The starting design is a 65-residue minibinder that lays its second and third helices and its C-terminal tail against the target, a YprB ribonuclease H-like domain-containing protein from the Parcubacteria group. All structures here are computed, and every verdict on binding is a prediction drawn from a modeled interface rather than a measurement.

Target sequence: MNKIVFDIETKNSFADVGRGDITKLDISLLVIYNYTTDSYQSFVEEEFKDLWPILEKADLLIGFNSDFFDIPILNKYYPGDLTKIKSVDLLKEIKKSYGKMLPLDLLAAGTLGINKSGHGLEALRWWREGQIDKIRAYCQQDVKITKDLYDFALTNGYLQYKVLNDVQKIPLDTASWEQKVDSGINLTMPW

Starting binder sequence: MSEYEIKFEALLELYKSTEDKDLKQVLALQLFDVVNEVEDSGDPEFEDFLIWAYQVMIDYFGIGN

Co-folded model of the target and the binder:
């Protein structure tokens, strides 16, 4: 199964473009983790032509709030429909089970024991300053956290979040996450 | 301005003004709770608030970033 974890950073924010269409945001950098190659890659807009073949071979996309945010924005650049690729959005899975959205950094602390550094508004400043390497490192941190959360949930059937010293367990139903969309055709059919 | 908007903005200003990492975590959860509560209400009066609050949460907390 070809699984891809991904995350985007944007050149602009909703404060910059005003209320409205999320597709007014422009991608500064995208990072993937590819389970098949066990490697990270980053892409700026000029490199998206090299990204498309990878996504077109993907059986599963994995992200955090990706169905609402990353996929619609990325689809501005893609001539097809990225929503046809099976997707696991960890934030959607958490909301489905727990009834609430939660920040990624609380999940990283509670599940992985790590403190996330930086936040999205710093990436905007780094873009204006031309500090692409800082954007890449920040985005790759989020991709690694998302990957590690996915792997933990798939193995253990839950995630945890932590606030102060309180840890809360969030059971997740992961049974469908790696089911292929193309169910096998019974070869005993008469025609 | 609705009571949810007033509460959300007050929590956000506290979040931006503190350097205390523990307090930031508590405030982040409280900001998410306001949005979750309004969304669960299903009240169409607050649709514009939800759009704005989701966008603020994306900008400040990087849900998806």
């Amino acid at each position: 199964m070809n699984k891809i974890v991904f995350d985007i950073e944007t050149k602009n924010s909703f404060a910059d473009v005003g209320r409205g269409d999320i597709t007014k945001l422009d991608i500064s950098l995208l990072v993937i983790y590819n389970y098949t190659t066990d490697s990270y890659q980053s892409f700026v807009e000029e490199e998206f032509k090299d990204l498309w073949p990878i996504l077109e071979k993907a059986d599963l996309l994995i992200g955090f709030n990706s169905d609402f945010f990353d996929i619609p924005i990325l689809n501005k650049y893609y001539p097809g429909d990225l929503t046809k690729i099976k997707s696991v959005d960890l934030l959607k899975e958490i909301k489905k089970s727990y009834g609430k959205m939660l920040p990624l950094d609380l999940l990283a602390a509670g599940t992985l024991g790590i403190n996330k550094s930086g936040h999205g508004l710093e990436a905007l400043r780094w873009w204006r300053e031309g500090q692409i390497d800082k954007i890449r490192a920040y985005c790759q941190q989020d991709v690694k956290i998302t990957k590690d959360l996915y792997d933990f949930a798939l193995t253990n059937g839950y995630l945890q979040y932590k606030v102060l010293n309180d840890v809360q367990k969030i059971p997740l139903d992961t049974a469908s996450w790696e089911q292929k969309v193309d169910s096998g055709i019974n070869l005993t059919m008469p025609w | 301005m609705s009571e949810y908007e007033i509460k959300f903005e007050a929590l956000l200003e506290l979040y931006k003004s503190t350097e205390d990492k523990d307090l930031k975590q508590v405030l982040a959860l409280q900001l998410f709770d306001v949005v979750n509560e309004v969304e669960d209400s299903g009240d169409p009066e607050f649709e514009d608030f939800l759009i704005w609050a989701y966008q603020v949460m994306i900008d400040y907390f990087g849900i998806g970033n």

In helix 2, the binder's Leu29 rests on the target's Leu106, Tyr161 and Val163, and its Phe32 covers target residues Met101 to Pro103. In helix 3, the binder's Ile58 meets the target's Phe14, Phe68 and Phe69, while its Asp59 hydrogen-bonds to the backbone of target Phe14 and Ala15. Mutations always refer to the binder. Each variant is built on and compared with the reference, the best design so far.

## Both helices and the tail

Is D22Q+L29P+Y54M+N65D good or bad for predicted binding? Bad. Binder Gln22 and Met54 keep their predecessors' contacts, but Pro29 holds only Leu106 of the three target residues that leucine reached, and proline tends to disrupt helices. At the tail, Asp65 gains hydrogen bonds to target Tyr138 and the Gly120 backbone, yet brings a negative charge close to the target's Asp7, Glu9 and Asp142. Lost packing and charge repulsion are both plausible causes.

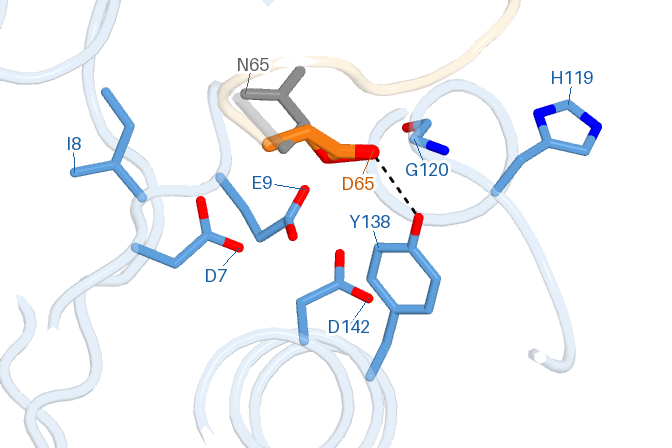
N65D is shown near target Asp7, Glu9, Gly120, Tyr138 and Asp142, with the old side chain gray, the new one orange and target residues blue. In every panel, a dashed line is a polar contact in that particular model; some don't hold up in repeat predictions, and the text doesn't count them.

## Helix 3 and the loop beyond

How does Y54M+D59E+G62F fare against the reference? It is predicted to fare about equally. Binder Phe62 reaches target Phe64, Asn65 and Leu91, where glycine had no stable partner. Glu59 trades a hydrogen bond with the target's Phe14 backbone for one with Ser13. The binder also shifts, and its Ile63 stops packing against target Asn65, so gains and losses may cancel.

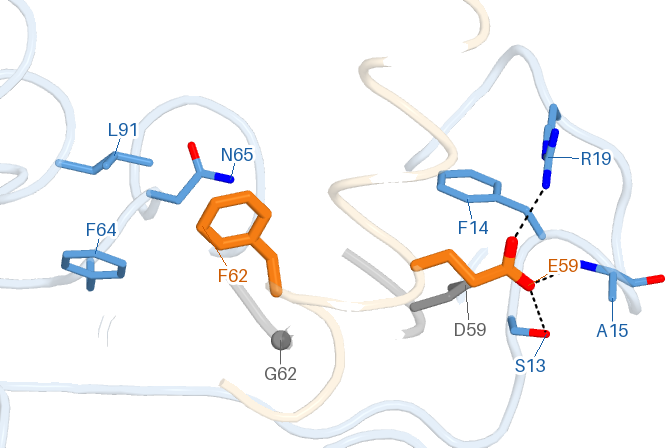
D59E and G62F are shown with target Ser13, Phe14, Ala15, Phe64, Asn65 and Leu91.

## Positions 26, 36, 48 and 55

How does V26F+N36M+D48E+Q55F affect the computed favorability of binding? It is essentially unaffected. Binder Met36 and Phe55 spread over more of the target, with Phe55 reaching Phe68, but they give up hydrogen bonds to the target backbone at Met101 and Gly20, respectively. Phe26 loses valine's contact with target Leu164, and Glu48 finds no lasting partner.

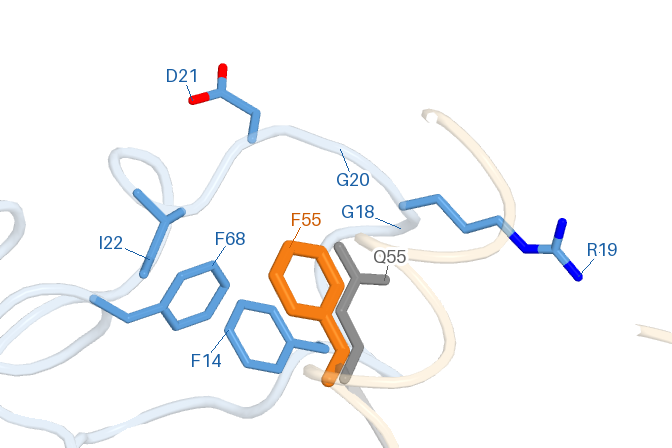
Q55F is shown among target Phe14, Arg19, Gly20 and Phe68.

## Positions 25, 36, 40 and 48

What impact does Q25K+N36P+D40S+D48E have on modeled binding strength? It decreases sharply. The binder can no longer be placed with confidence, so its new contacts are unknown. Pro36 is a reasonable suspect: it sits within helix 2 and replaces an asparagine that hydrogen-bonded to the target's Met101 backbone. It is not tested alone, however.

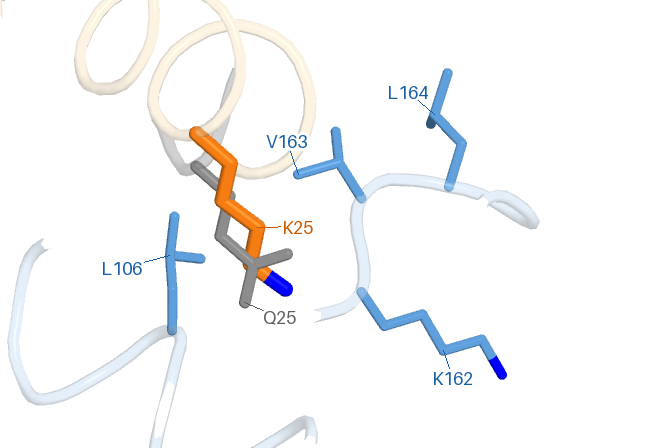
Q25K is shown with target Leu106, Lys162, Val163 and Leu164.

## The C-terminal residue

Is predicted binding lost with N65H? No, it is preserved. The binder's asparagine lay against target Phe69, and histidine lies against Glu9 instead. Unlike aspartate, it brings no negative charge to this acidic patch. The exchange appears even, and the reference stays.

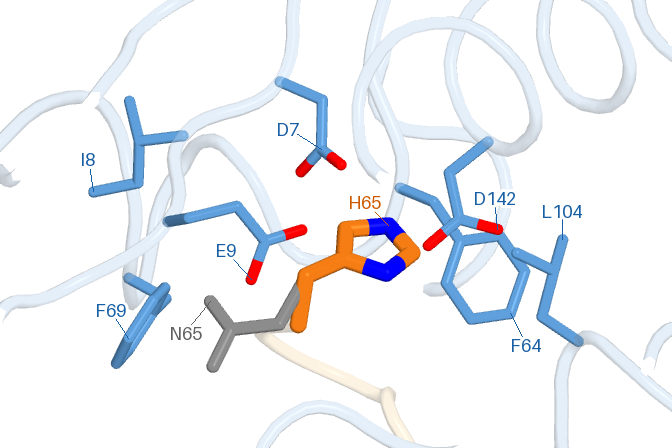
N65H is shown near target Asp7, Glu9, Phe69 and Asp142.

## Methionine at 54

Is Y54M alone good or bad for predicted binding? Neither. Methionine in helix 3 rests on target Met101 just as tyrosine did, suggesting that either side chain supplies enough nonpolar surface there.

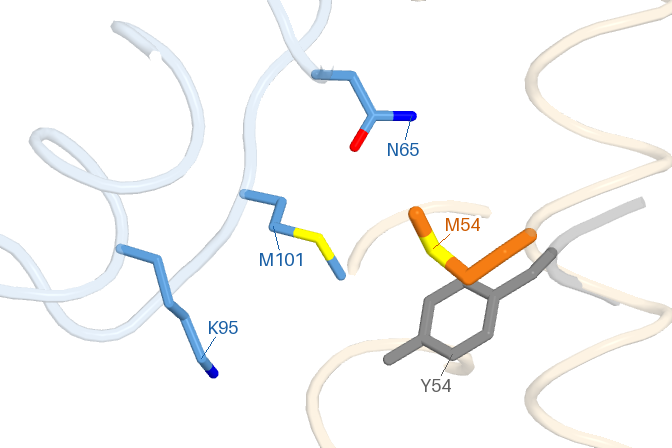
Y54M is shown with target Asn65, Lys95 and Met101.

## Leucine at 40

How does D40L compare with the reference? It is predicted to do about as well. Both aspartate and leucine at this helix 2 position only graze target Gly99, so the added hydrophobic surface seems to have little to cover.

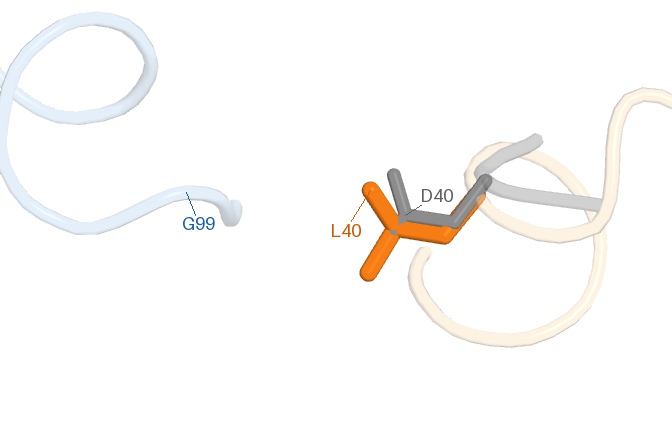
D40L is shown beside target Gly99.

## Valine at 63

What does I63V do to the computed favorability of binding? It leaves it about the same. The binder's isoleucine leaned on target Asn65 and hydrogen-bonded to it through its backbone. Valine contacts target Glu9 and Phe69 instead, which suggests a tail that can settle in more than one way.

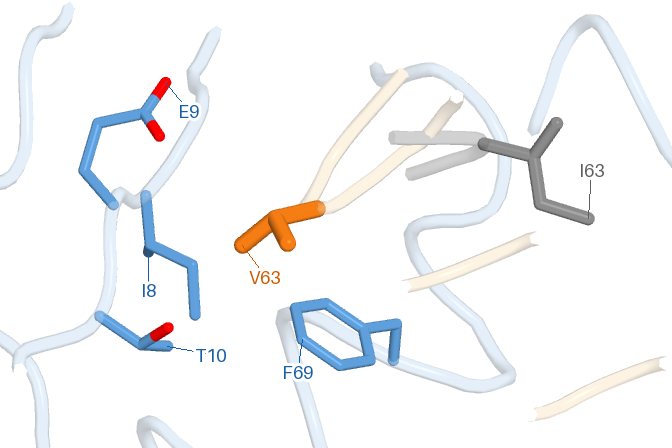
I63V is shown near target Glu9 and Phe69, with the old binder laid onto the new pose.

## Position 28 and the tail

What is the impact of A28M+I63F+N65H on modeled binding strength? It increases. Binder Ala28 only brushed target Pro103, whereas methionine packs against both Pro103 and Asp105. Phe63 nestles among target Phe64, Asn65, Leu91 and Met101, a largely nonpolar site suited to an aromatic ring. His65 contacts target Ile8, Glu9 and Phe69. Since N65H alone was neutral, the gain probably needs at least one of the other two mutations. All three enter the new reference.

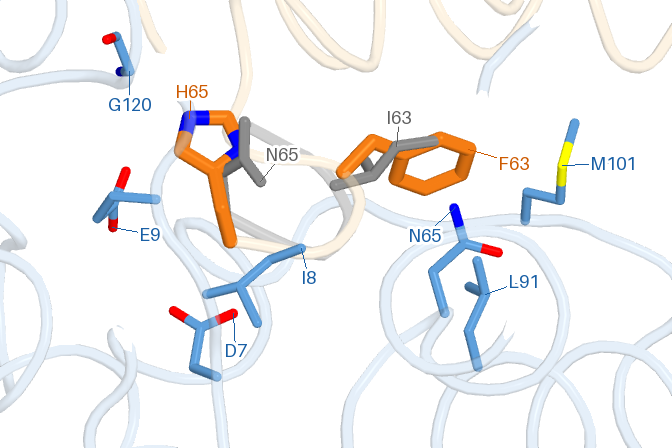
N65H and I63F are shown with target Ile8, Glu9, Asn65, Leu91 and Met101.

## Positions 22, 25 and 64

Is predicted binding lost with D22S+Q25E+G64I? Yes, it declines. The short binder Ser22 keeps only a glancing contact with target Leu164, and Glu25 puts a charge against the nonpolar Leu106. Ile64 makes little contact itself, while its neighbor Phe63 loses target Met101. Perhaps the tail needs glycine's flexibility, though the three effects cannot be separated.

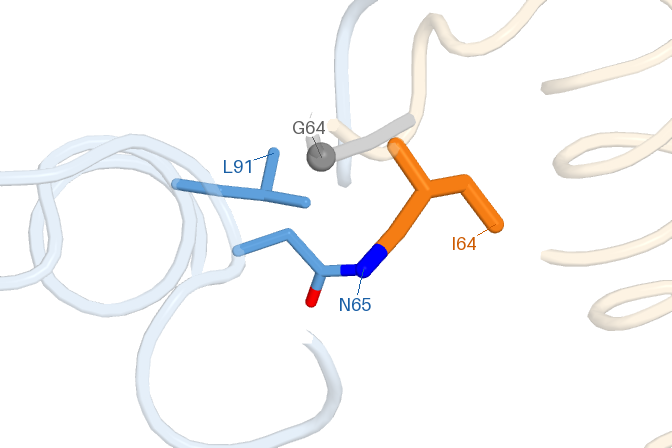
G64I is shown near target Asn65 and Leu91, with the old binder laid onto the new pose.

## Valine at 55

Is Q55V good or bad for predicted binding? Bad. The binder's glutamine spanned target Phe14 and Arg19 and hydrogen-bonded to the Gly20 backbone. Valine reaches only Phe14, and binder Ile58 loses its own contact with that residue. The short, branched side chain seems to cover this site poorly.

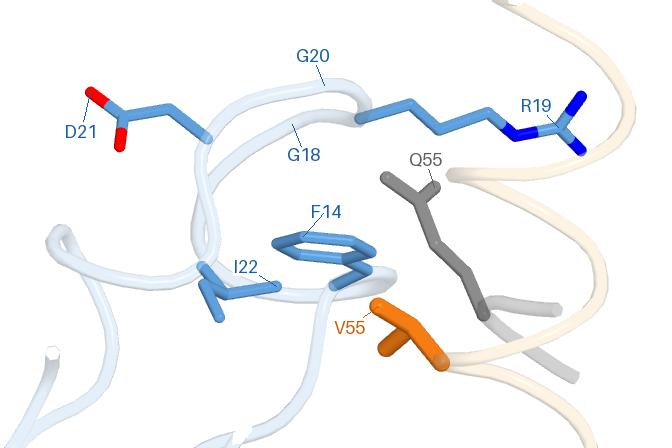
Q55V is shown with target Phe14, Arg19 and Gly20.

## Aspartate at 52

How does W52D fare against the reference? It is predicted to fare better. The tryptophan in helix 3 hardly reaches target Arg19 in the reference, whereas aspartate forms a salt bridge with it. That charge pairing probably explains the gain, which comes even though binder Gln55 loses its hydrogen bond to target Gly20. W52D is carried forward.

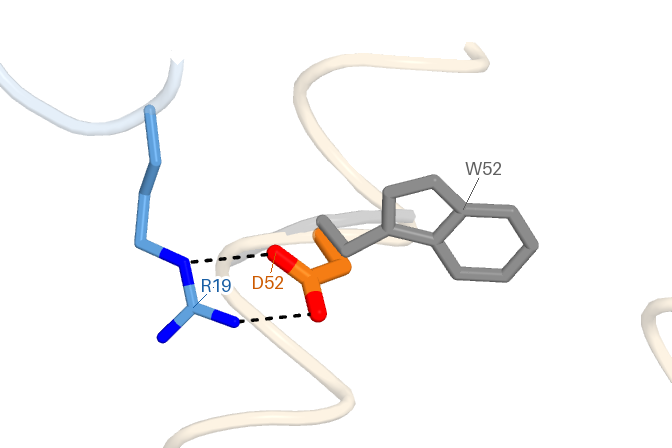
W52D is shown beside target Arg19.

## Phenylalanine at 55

How does Q55F alone affect the computed favorability of binding? It goes down. Phenylalanine lies against target Phe14 and Arg19, as glutamine does in the current reference, so the contacts do not explain the drop. The earlier neutral result involved three other mutations and a different reference.

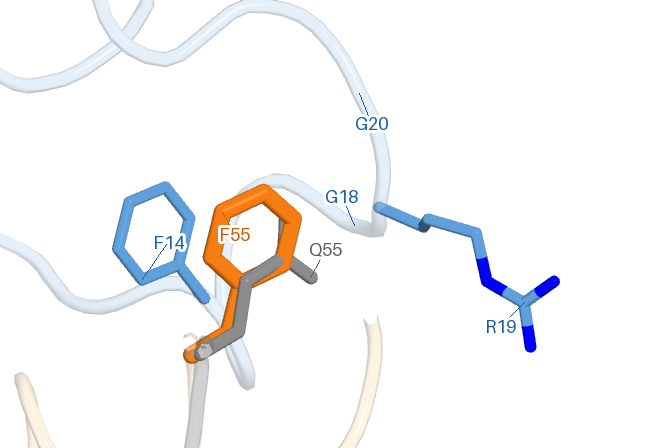
Q55F is shown with target Phe14, Arg19 and Gly20.

## Positions 39, 54, 55 and 61

What impact does E39L+Y54M+Q55Y+F61G have on modeled binding strength? It increases. Binder Met54 and Tyr55 both reach target Phe68, and Tyr55 hydrogen-bonds to the Gly20 backbone, using a polar capacity that the phenylalanine side chain lacks. Leu39 gives up a salt bridge to target Lys95, but binder Asp40 takes it over. Gly61 replaces a scarcely engaged ring and may loosen the loop, where binder Gly62 now forms a backbone hydrogen bond with target Leu104. No single mutation can be credited, and all four are kept.

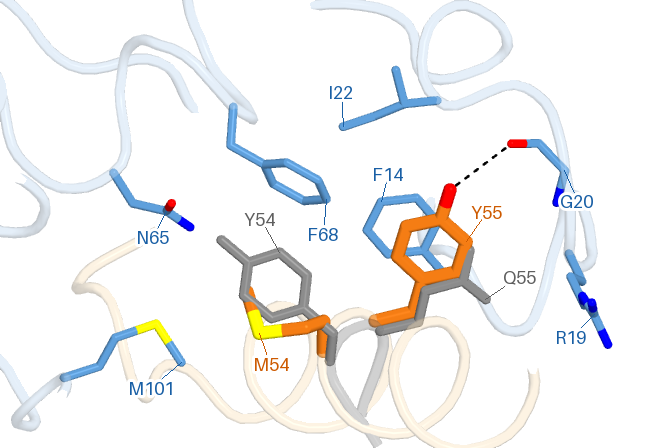
Q55Y and Y54M are shown with target Phe14, Arg19, Gly20, Phe68 and Met101.

## Phenylalanine at 62

Is predicted binding lost with G62F? No, it improves. Phe62 keeps glycine's backbone hydrogen bond with target Leu104, and binder Met28 recovers a contact with target Asp105 that the previous variant lost. The ring adds no clear contact of its own, so the benefit may be indirect, perhaps from a stiffer loop. G62F is kept.

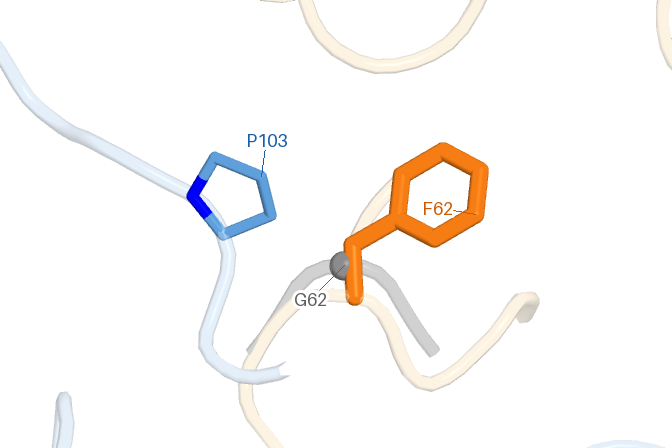
G62F is shown beside target Pro103.

## What this target wants

The best design overall carries A28M+E39L+W52D+Y54M+Q55Y+F61G+G62F+I63F+N65H. It is predicted to bind far better than the starting design, and its interface is modeled with confidence.

Final binder sequence: MSEYEIKFEALLELYKSTEDKDLKQVLMLQLFDVVNEVLDSGDPEFEDFLIDAMYVMIDYGFFGH

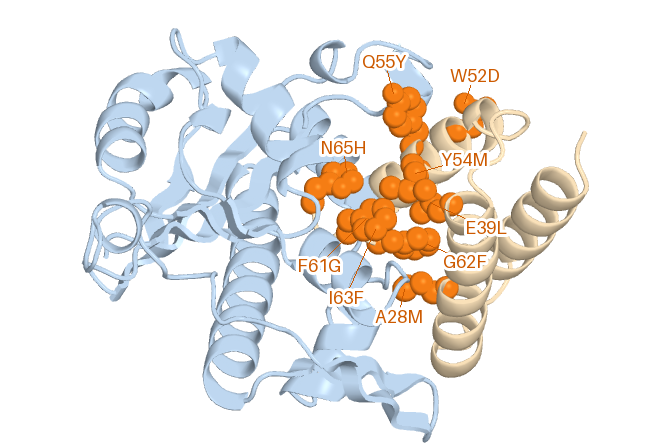
The final complex has the target in pale blue, the binder in pale orange and the side chains that differ from the start as orange spheres.

The predictions favor a nonpolar face on helix 2, with binder Val26, Met28, Leu29 and Phe32 covering the target from Met101 to Leu106 and from Tyr161 to Leu164. Binder Asn36 adds a hydrogen bond to the target backbone. On helix 3, Ile58 meets the target's phenylalanine cluster and Asp59 holds the backbone at Phe14 and Ala15. An acid at 52 pairs with target Arg19, joined by Asp48 in the final model.

Binder position 55 appears to suit a long side chain with a polar end, glutamine or tyrosine, although tyrosine's hydrogen bond is absent from the final model. The favored tail has phenylalanine at 62 and 63, the latter lying against target Phe64 and Leu91.

The predictions argue against valine or phenylalanine at binder position 55. More tentatively, because these come only in combinations, they also disfavor proline in helix 2, a bulky residue at 64, and an acidic side chain at 65 facing the target's Asp7, Glu9 and Asp142.